Side-chain swaps in a nanobody against an Oceanithermus glutaredoxin domain

The target is a glutaredoxin domain-containing protein from Oceanithermus.

Target sequence: MNPPEVVLLTAPGCRRSERVRRAFKRAGLPFRELPLDDPEGARIAAEHRILASPGILVCGQPVGVFELFPECRFDPARLAARLKEVAPC

Starting nanobody, numbered sequentially along the chain: EVQLVESGGGLVQAGESLRLSCAASGSISSGYTAGWYRQPPGKQREGVAAIYFIDVTFYAESVKGRFAISKANAKNTVYLQMNSLRPEDTAVYYCKVYHEGRTYWGQGTQVTVSS

Here is the predicted structure of the unmutated complex.
């Protein structure tokens, strides 16, 4: 059994990328970070037409930053709903 | 720094139940994801159950319907309720916690299920 994979695509010096990273860490959410200037990160962003940093994928499916951060605050209930929707993966 | 201590293992007969506990100490908040892993004799460690910080749970197919993971955030403790135990559930069970970007493991507790 593997828990669903969460991937955070980040840009260097991006304040929103830093805010999302911090929120995920404080919440205890396991995730893999891939910079957009890394070839794998760039490939994933192109594949899913992710045009802005940060990008978020849950089990390989893009999730909008504003979907999880309404009013610029992390909403764990929205992540829970998405995890239940796409799991298991 | 977080330290994890598992307890509740033991020797039981098939069909019986056990409840494992994993107490977390040190600098820990309620924002953590936890899981239980097991290592059967002569085999590699395998995932059993996980509970995310938002109480979303995941289970290995072999234990669905028999095992239940939960956590008590006020006690910083994670539980694994193991019902309808089978001899193939015999293993050392390990607690894992992901907190503030780091992964922590317990030392393990032995569960032995005899026929």
């Amino acid at each position: 059994m593997n828990p669903p994979e969460v991937v955070l695509l980040t840009a260097p010096g991006c304040r929103r990328s830093e805010r999302v990273r911090r929120a995920f860490k404080r919440a205890g959410l396991p995730f893999r970070e891939l910079p957009l200037d890394d070839p794998e990160g760039a490939r994933i962003a192109a594949e899913h037409r992710i045009l802005a940093s940060p990008g978020i994928l849950v089990c390989g499916q893009p999730v909008g930053v504003f979907e999880l951060f309404p009013e610029c605050r992390f909403d764990p209930a929205r992540l829970a709903a998405r995890l239940k929707e796409v799991a298991p993966c | 720094e977080v330290q994890l201590v598992e307890s509740g293992g033991g020797l039981v007969q098939a069909g019986e139940s056990l409840r494992l506990s994993c107490a977390a100490s040190g600098s820990i908040s309620s924002g953590y994801t936890a899981g239980w892993y097991r290592q059967p004799p002569g085999k590699q460690r395998e995932g059993v159950a996980a509970i995310y910080f938002i109480d979303v749970t995941f289970y290995a197919e072999s234990v669905k319907g028999r095992f239940a993971i939960s956590k008590a955030n006020a006690k910083n403790t994670v539980y694994l309720q193991m019902n309808s135990l089978r001899p193939e559930d015999t293993a050392v069970y390990y607690c894992k916690v992901y907190h503030e970007g780091r992964t922590y493991w317990g030392q393990g507790t032995q569960v032995t299920v005899s026929s």

All structures and binding effects described here come from computation, and none has been measured.

The first trial makes two swaps in the nanobody, Thr33Val in CDR1 and Phe53Leu in CDR2. Thr33 hydrogen-bonds to the backbone of the target's Gly28 through both its main chain and its side chain, and rests against target Pro30. Phe53 lies among the target's Ala27, Leu29, Phe74, Pro76 and Leu79. The pair is predicted to be very harmful, and the variant has no reliable placement on the target. Valine lacks threonine's hydroxyl and leucine covers less surface than phenylalanine, so either loss could be responsible.

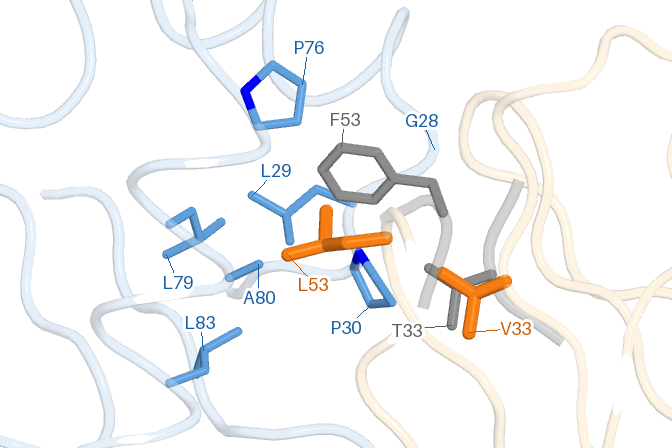
Phe53Leu and Thr33Val near target Gly28, Leu29, Pro30, Pro76 and Leu79, with old side chains in gray, new ones in orange and target residues in blue. Only one of the repeated predictions is pictured each time, with dashes for its possible hydrogen bonds; the discussion ignores those that don't recur across predictions.

Trial 2 combines Thr33Val with Tyr52Phe. The binder's Tyr52, in CDR2, sits against the target's Pro3, Leu29 and Leu83 and hydrogen-bonds to the backbone of its Pro4. The modelled interface deteriorates sharply, leaving no trustworthy pose. Both swaps keep roughly the old shape while removing a hydroxyl that bonds to the target's main chain, which suggests that at least one of those bonds matters to the starting design.

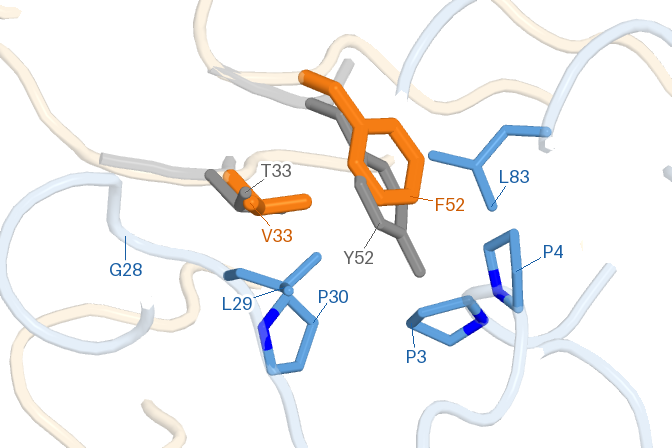
Tyr52Phe and Thr33Val with target Pro3, Pro4, Gly28, Leu29, Pro30 and Leu83.

Trial 3 makes Thr33Tyr alone, replacing the residue that holds the backbone of target Gly28. It underperforms badly in silico, and its position on the target is uncertain. Tyrosine has a hydroxyl too, but at the far end of a ring, where it probably cannot serve a backbone lying so close.

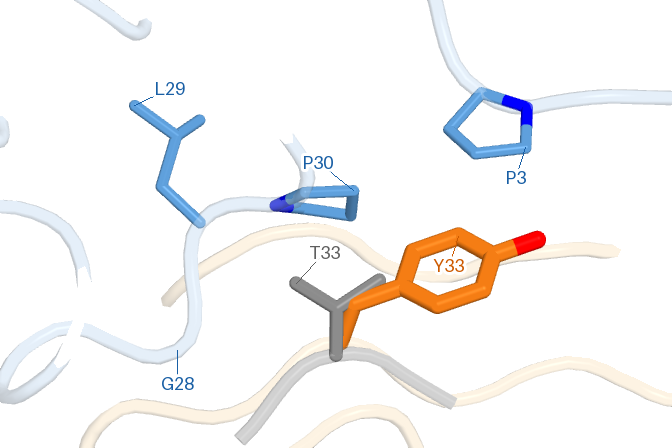
Thr33Tyr with target Pro3, Gly28, Leu29 and Pro30.

In trial 4, Thr33Trp comes with Tyr32Asp. While Thr33 is bonded to target Gly28, its CDR1 neighbour Tyr32 only grazes the target's Ala27 and Gly28. The combination is predicted to be strongly harmful, and no dependable complex emerges. Tryptophan may be as poor a substitute for threonine as tyrosine, although the new negative charge next door could contribute.

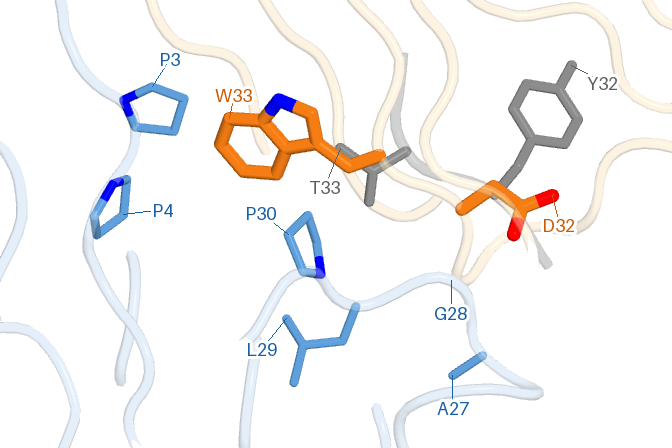
Thr33Trp and Tyr32Asp, laid onto the earlier design's pose, with target Pro3, Pro4, Ala27, Gly28, Leu29 and Pro30.

Trial 5 tests Tyr32Asn by itself, at that light contact with target Ala27 and Gly28. The swap is predicted to be harmless, with no gain either, and the starting sequence remains the best design so far. Asparagine brushes the same residues. Elsewhere, binder Phe53 loses the target's Ala27 and Phe74, and binder Ile54 loses target Leu79. Apparently this design can do without a ring at position 32.

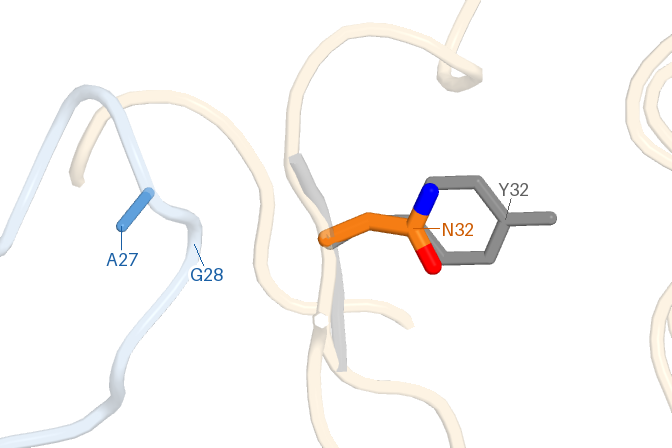
Tyr32Asn beside target Ala27 and Gly28.

Trial 6 pairs Ser29Trp with Tyr32Leu, both in CDR1. The binder's Ser29 has no lasting contact with the target, and Tyr32 only its marginal one. Here the modelled interface deteriorates greatly, and the nanobody finds no convincing seat. The old contacts do not explain this, though two new hydrophobic side chains might alter the shape of the loop.

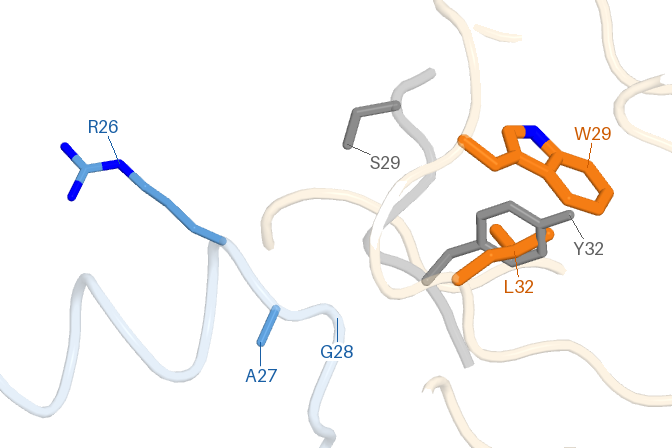
Tyr32Leu and Ser29Trp near target Arg26, Ala27 and Gly28.

Trial 7 brings together Tyr32Met, at the edge of target Ala27 and Gly28, and Phe58Leu in CDR2. The ring of binder Phe58 lies against the target's Met1, Pro4 and Ala87. The variant underperforms by a wide margin in silico and cannot be placed with confidence. Prolines stack well against flat aromatic faces, which leucine lacks, but the effect of the methionine cannot be separated out.

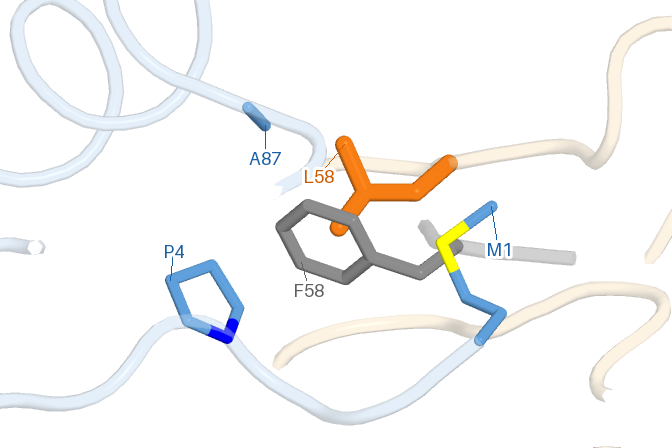
Phe58Leu with target Met1, Pro4 and Ala87.

Trial 8 moves to CDR3 with Glu100Asp. The glutamate makes only glancing contact with the target's Lys25 and Arg26. The modelled interface is about as good as before, and the swap is not kept. Aspartate still skims target Lys25 but no longer reaches Arg26. With the charge preserved and the contact so slight, side-chain length seems to matter little.

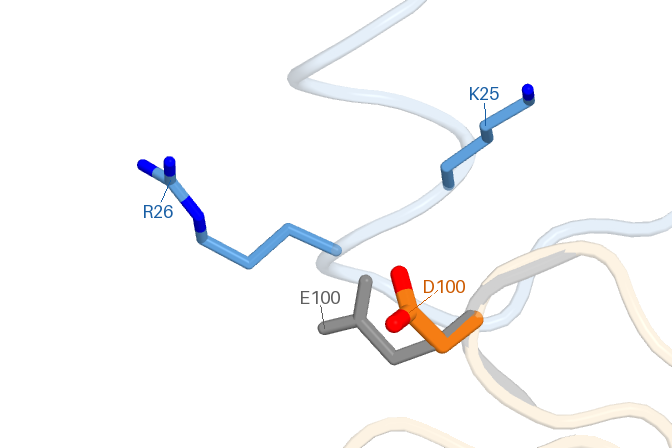
Glu100Asp near target Lys25 and Arg26.

The swaps in trial 9 are Thr33Asn, at the hydrogen bonds to target Gly28, and Phe58Tyr, on the patch formed by target Met1, Pro4 and Ala87. Together they are predicted to be very harmful, with no credible pose. Asparagine can hydrogen-bond, but with a different reach from threonine, and tyrosine adds a hydroxyl to a largely nonpolar contact. Either could be the cause.

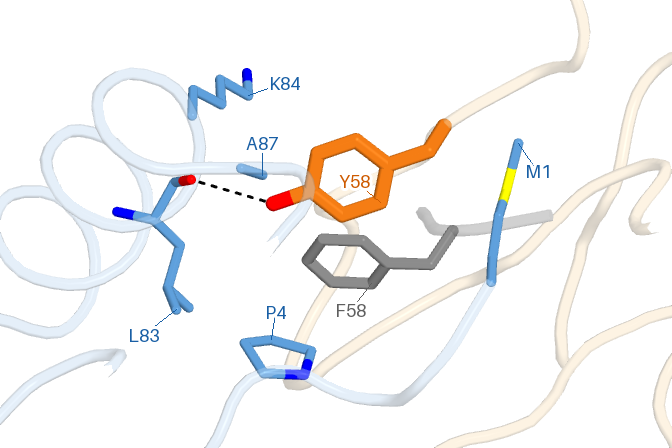
Phe58Tyr with target Met1, Pro4, Leu83, Lys84 and Ala87.

Trial 10 makes Tyr52Leu and Tyr98Leu. Binder Tyr52 touches the target's Pro3, Pro4, Leu29 and Leu83, while Tyr98, in CDR3, covers target Gly28, Leu29 and Pro30. The modelled interface deteriorates severely, and the binding mode is left undefined. Both rings meet target Leu29, so losing them together plausibly strips much of the cover from this hydrophobic stretch.

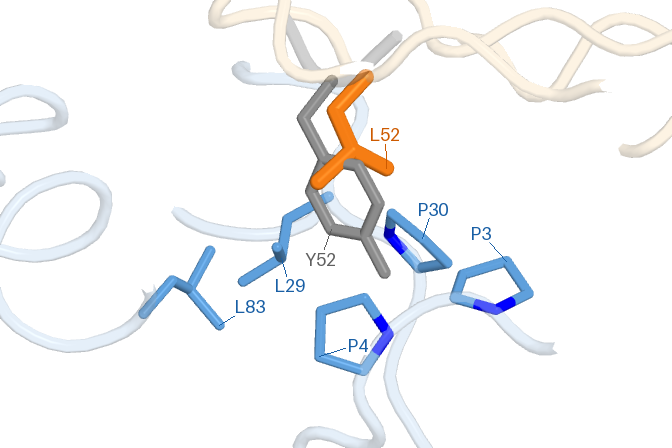
Tyr52Leu with target Pro3, Pro4, Leu29, Pro30 and Leu83.

Trial 11 combines Tyr32Ile, at the faint contact with target Ala27 and Gly28, and Tyr52Ala, where the ring spans target Pro3, Leu29 and Leu83. This variant falls far short in silico and also lacks a reliable pose. Alanine can neither fill the space of Tyr52 nor make its hydrogen bond, which is the likelier explanation, though the isoleucine may share the blame.

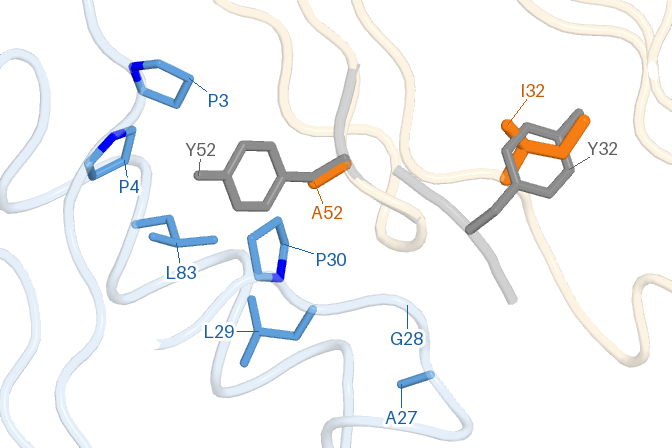
Tyr52Ala and Tyr32Ile, laid onto the earlier design's pose, with target Pro3, Pro4, Ala27, Gly28, Leu29 and Leu83.

Trial 12 is the single swap Tyr32Gly, removing the side chain of the residue that skims target Ala27 and Gly28. It is predicted to be highly harmful, and the complex becomes uncertain. So light a contact cannot account for that, particularly as asparagine is tolerated. Glycine may make the CDR1 backbone too flexible right beside the binder's Thr33.

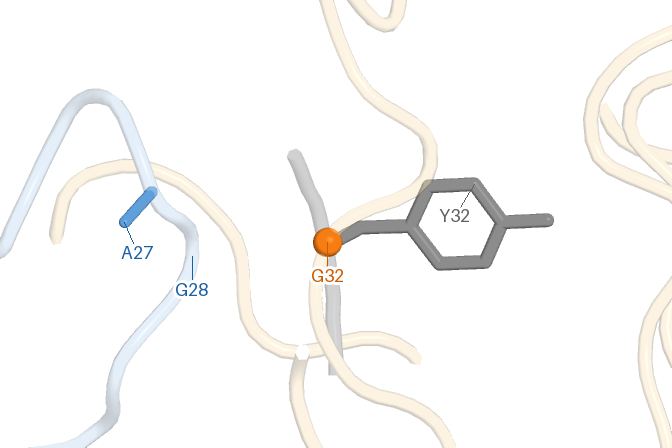
Tyr32Gly, laid onto the earlier design's pose, beside target Ala27 and Gly28.

Trial 13 makes Phe58His, changing the ring that meets target Met1, Pro4 and Ala87. The variant plainly underperforms in silico, without a well-defined pose. Histidine is flat and aromatic but smaller and more polar, so this patch seems to need hydrophobic surface as well as a ring.

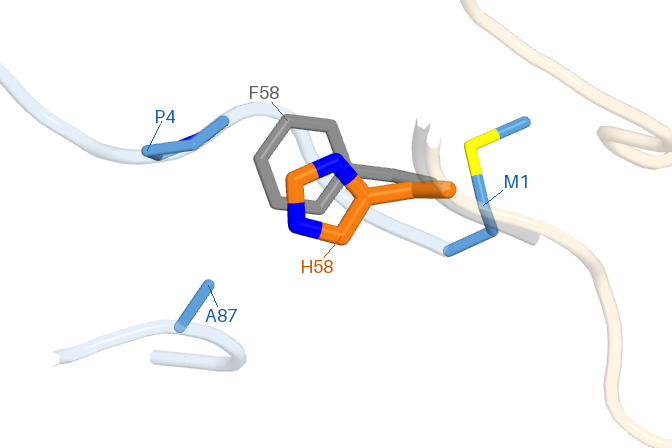
Phe58His with target Met1, Pro4 and Ala87.

Trial 14 is Ala50Leu in CDR2, where the alanine only just reaches target Pro3. The swap is predicted to be harmless but no help, so the starting sequence is still the best design so far. Leucine settles against target Pro3 while binder Tyr52 loses its contact with that proline. One contact appears simply to replace the other.

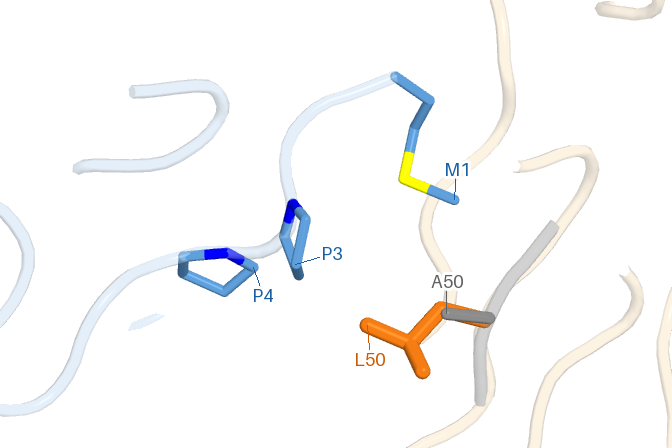
Ala50Leu near target Met1, Pro3 and Pro4.

Trial 15 makes Ile54Glu in CDR2. The isoleucine leans on Pro76, Leu79 and Ala80 in a helix near the target's C-terminus. The modelled interface clearly improves, and this variant becomes the best design so far. Yet the glutamate has no steady partner on the target. Binder Phe53 gains target Ala80 but loses Ala27 and Leu29, and binder Tyr52 loses its hydrogen bond to target Pro4, so that bond is dispensable here. These contacts do not explain the gain. Perhaps position 54 is exposed enough to prefer a charged residue, letting the loop settle differently.

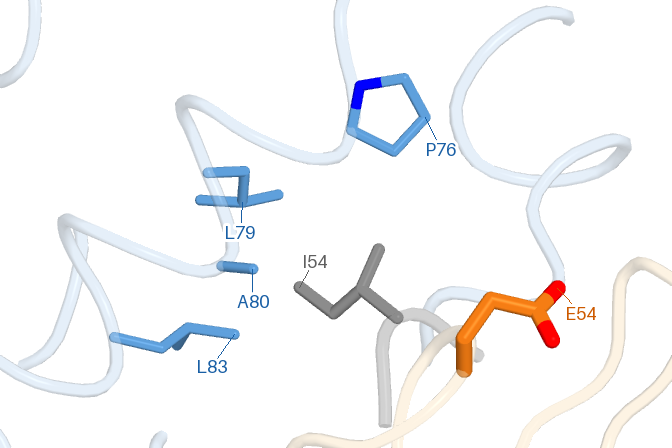
Ile54Glu near target Pro76, Leu79, Ala80 and Leu83.

With Glu54 carried forward, trial 16 adds Tyr32Trp and Phe53Ile. Binder Tyr32 still grazes target Ala27 and Gly28, and Phe53 now touches the target's Pro76, Leu79 and Ala80. The variant outperforms the best design so far by a large margin in silico and takes its place. Ile53 keeps those contacts and adds target Ala27, Leu29 and Leu83, while Trp32 touches as lightly as the tyrosine did. Binder Glu54 now reaches target Pro76. In CDR1, Ser30 meets target Arg26 and Gly31 forms a main-chain hydrogen bond with it, as Thr33 gives up its main-chain bond to target Gly28. A compact branched side chain may fit better between the target's helices, and tryptophan may reposition CDR1, but the credit cannot be divided between them.

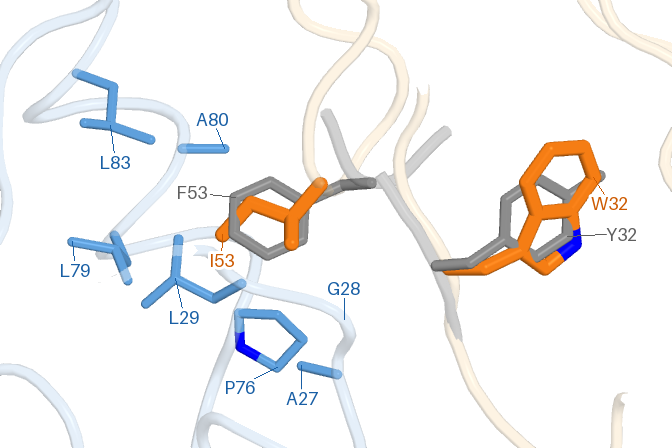
Phe53Ile and Tyr32Trp with target Ala27, Gly28, Leu29, Pro76, Leu79, Ala80 and Leu83.

Trial 17 builds on Trp32, Ile53 and Glu54 with Gly101Trp in CDR3, where the glycine lies just within reach of target Lys25. The swap is predicted to be plainly harmful and is dropped. The tryptophan does lie against the target's Arg21 and Lys25, and binder Glu100 gains a salt bridge to that lysine, but binder Ile53 loses target Ala80. Exposed contacts at the rim may be worth less than a snug hydrophobic centre, or the loop may need its glycine to turn.

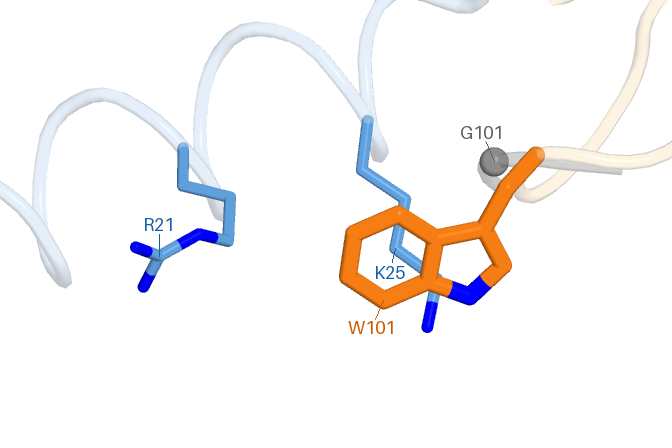
Gly101Trp with target Arg21 and Lys25.

Trial 18 makes Phe58His in the best design so far, where the phenylalanine now contacts the target's Met1, Pro3, Pro4, Leu83 and Ala87. The modelled interface deteriorates sharply. Histidine holds on to target Pro4 and Ala87 but loses Met1, Pro3 and Leu83, and a new contact between binder Tyr52 and target Pro4 does not compensate. As in trial 13, the smaller polar ring seems a poor match for this nonpolar patch.

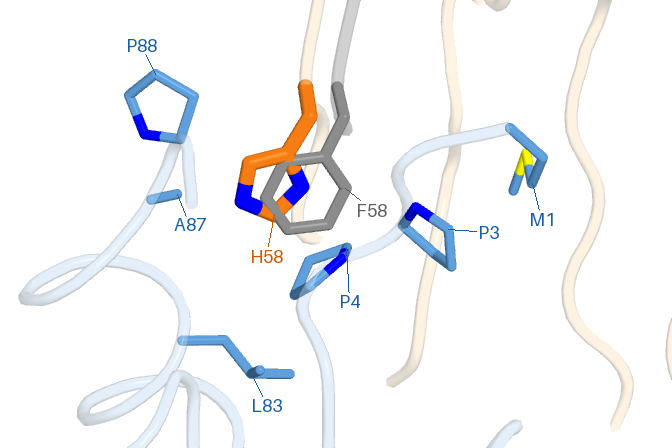
Phe58His with target Met1, Pro3, Pro4, Leu83, Ala87 and Pro88.

Trial 19 pairs Ser30Gly with Trp32Tyr. Binder Ser30 rests on target Arg26, and Trp32 brushes target Ala27 and Gly28. The variant clearly underperforms in silico, so neither swap is kept. Gly30 hardly reaches target Arg26, and Tyr32 makes the same faint contacts as the tryptophan. Binder Thr33 regains its main-chain bond to target Gly28, but Ile53 again loses target Ala80. Ser30, Trp32 or both may help hold the more favorable arrangement.

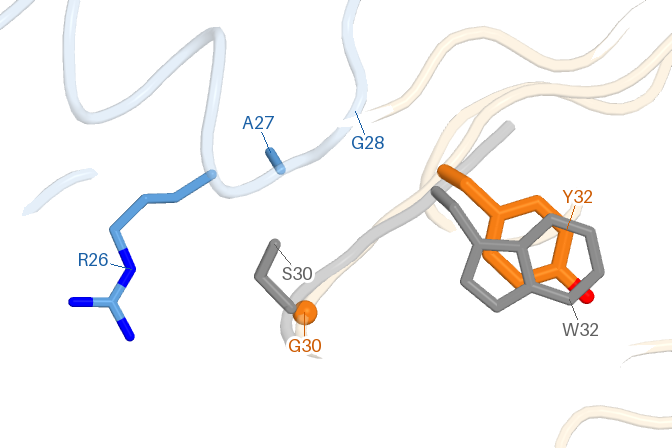
Ser30Gly and Trp32Tyr near target Arg26, Ala27 and Gly28.

The best design overall is the one from trial 16, carrying Tyr32Trp, Phe53Ile and Ile54Glu. It far outperforms the starting nanobody in silico, and its interface is predicted with confidence.

Final sequence: EVQLVESGGGLVQAGESLRLSCAASGSISSGWTAGWYRQPPGKQREGVAAIYIEDVTFYAESVKGRFAISKANAKNTVYLQMNSLRPEDTAVYYCKVYHEGRTYWGQGTQVTVSS

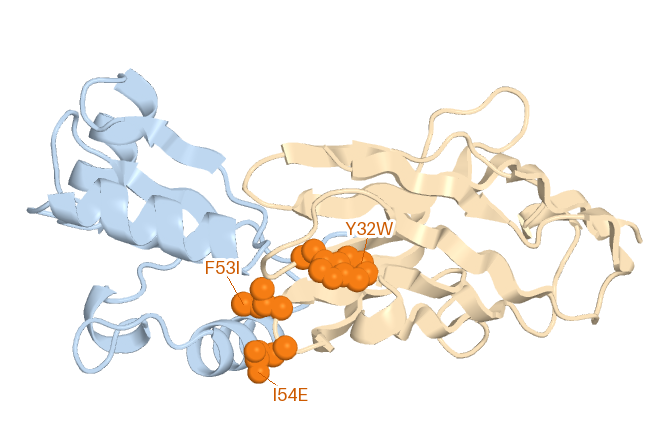
The whole final complex, with the target in pale blue, the binder in pale orange and the side chains that differ from the start as orange spheres.

Against this target, the predictions favor a hydrophobic centre built on CDR2. Binder Ile53 fits among the target's Ala27, Leu29, Pro76, Leu79, Ala80 and Leu83, and Phe58 supplies a large nonpolar ring for target Met1, Pro3, Pro4, Leu83 and Ala87. Binder Tyr52 and Tyr98 cover target Leu29 and Pro30 and are best left in place, although neither was changed alone. At the edge, position 54 does better with glutamate than with isoleucine, and ends up beside target Pro76, Ala77 and Ala80.

In CDR1, the predictions favor threonine at position 33, whose short reach lets its hydroxyl bond to the backbone of target Gly28; every variant that replaced it fared much worse. They also favor keeping binder Ser30 and Gly31 against target Arg26, with tryptophan at 32 in the company of Ile53. The swaps to avoid are glycine at 32, a bulky ring at 33, histidine at 58 and tryptophan at 101. Added contact brings no predicted benefit here when it displaces an existing one or comes with a loss at the hydrophobic centre.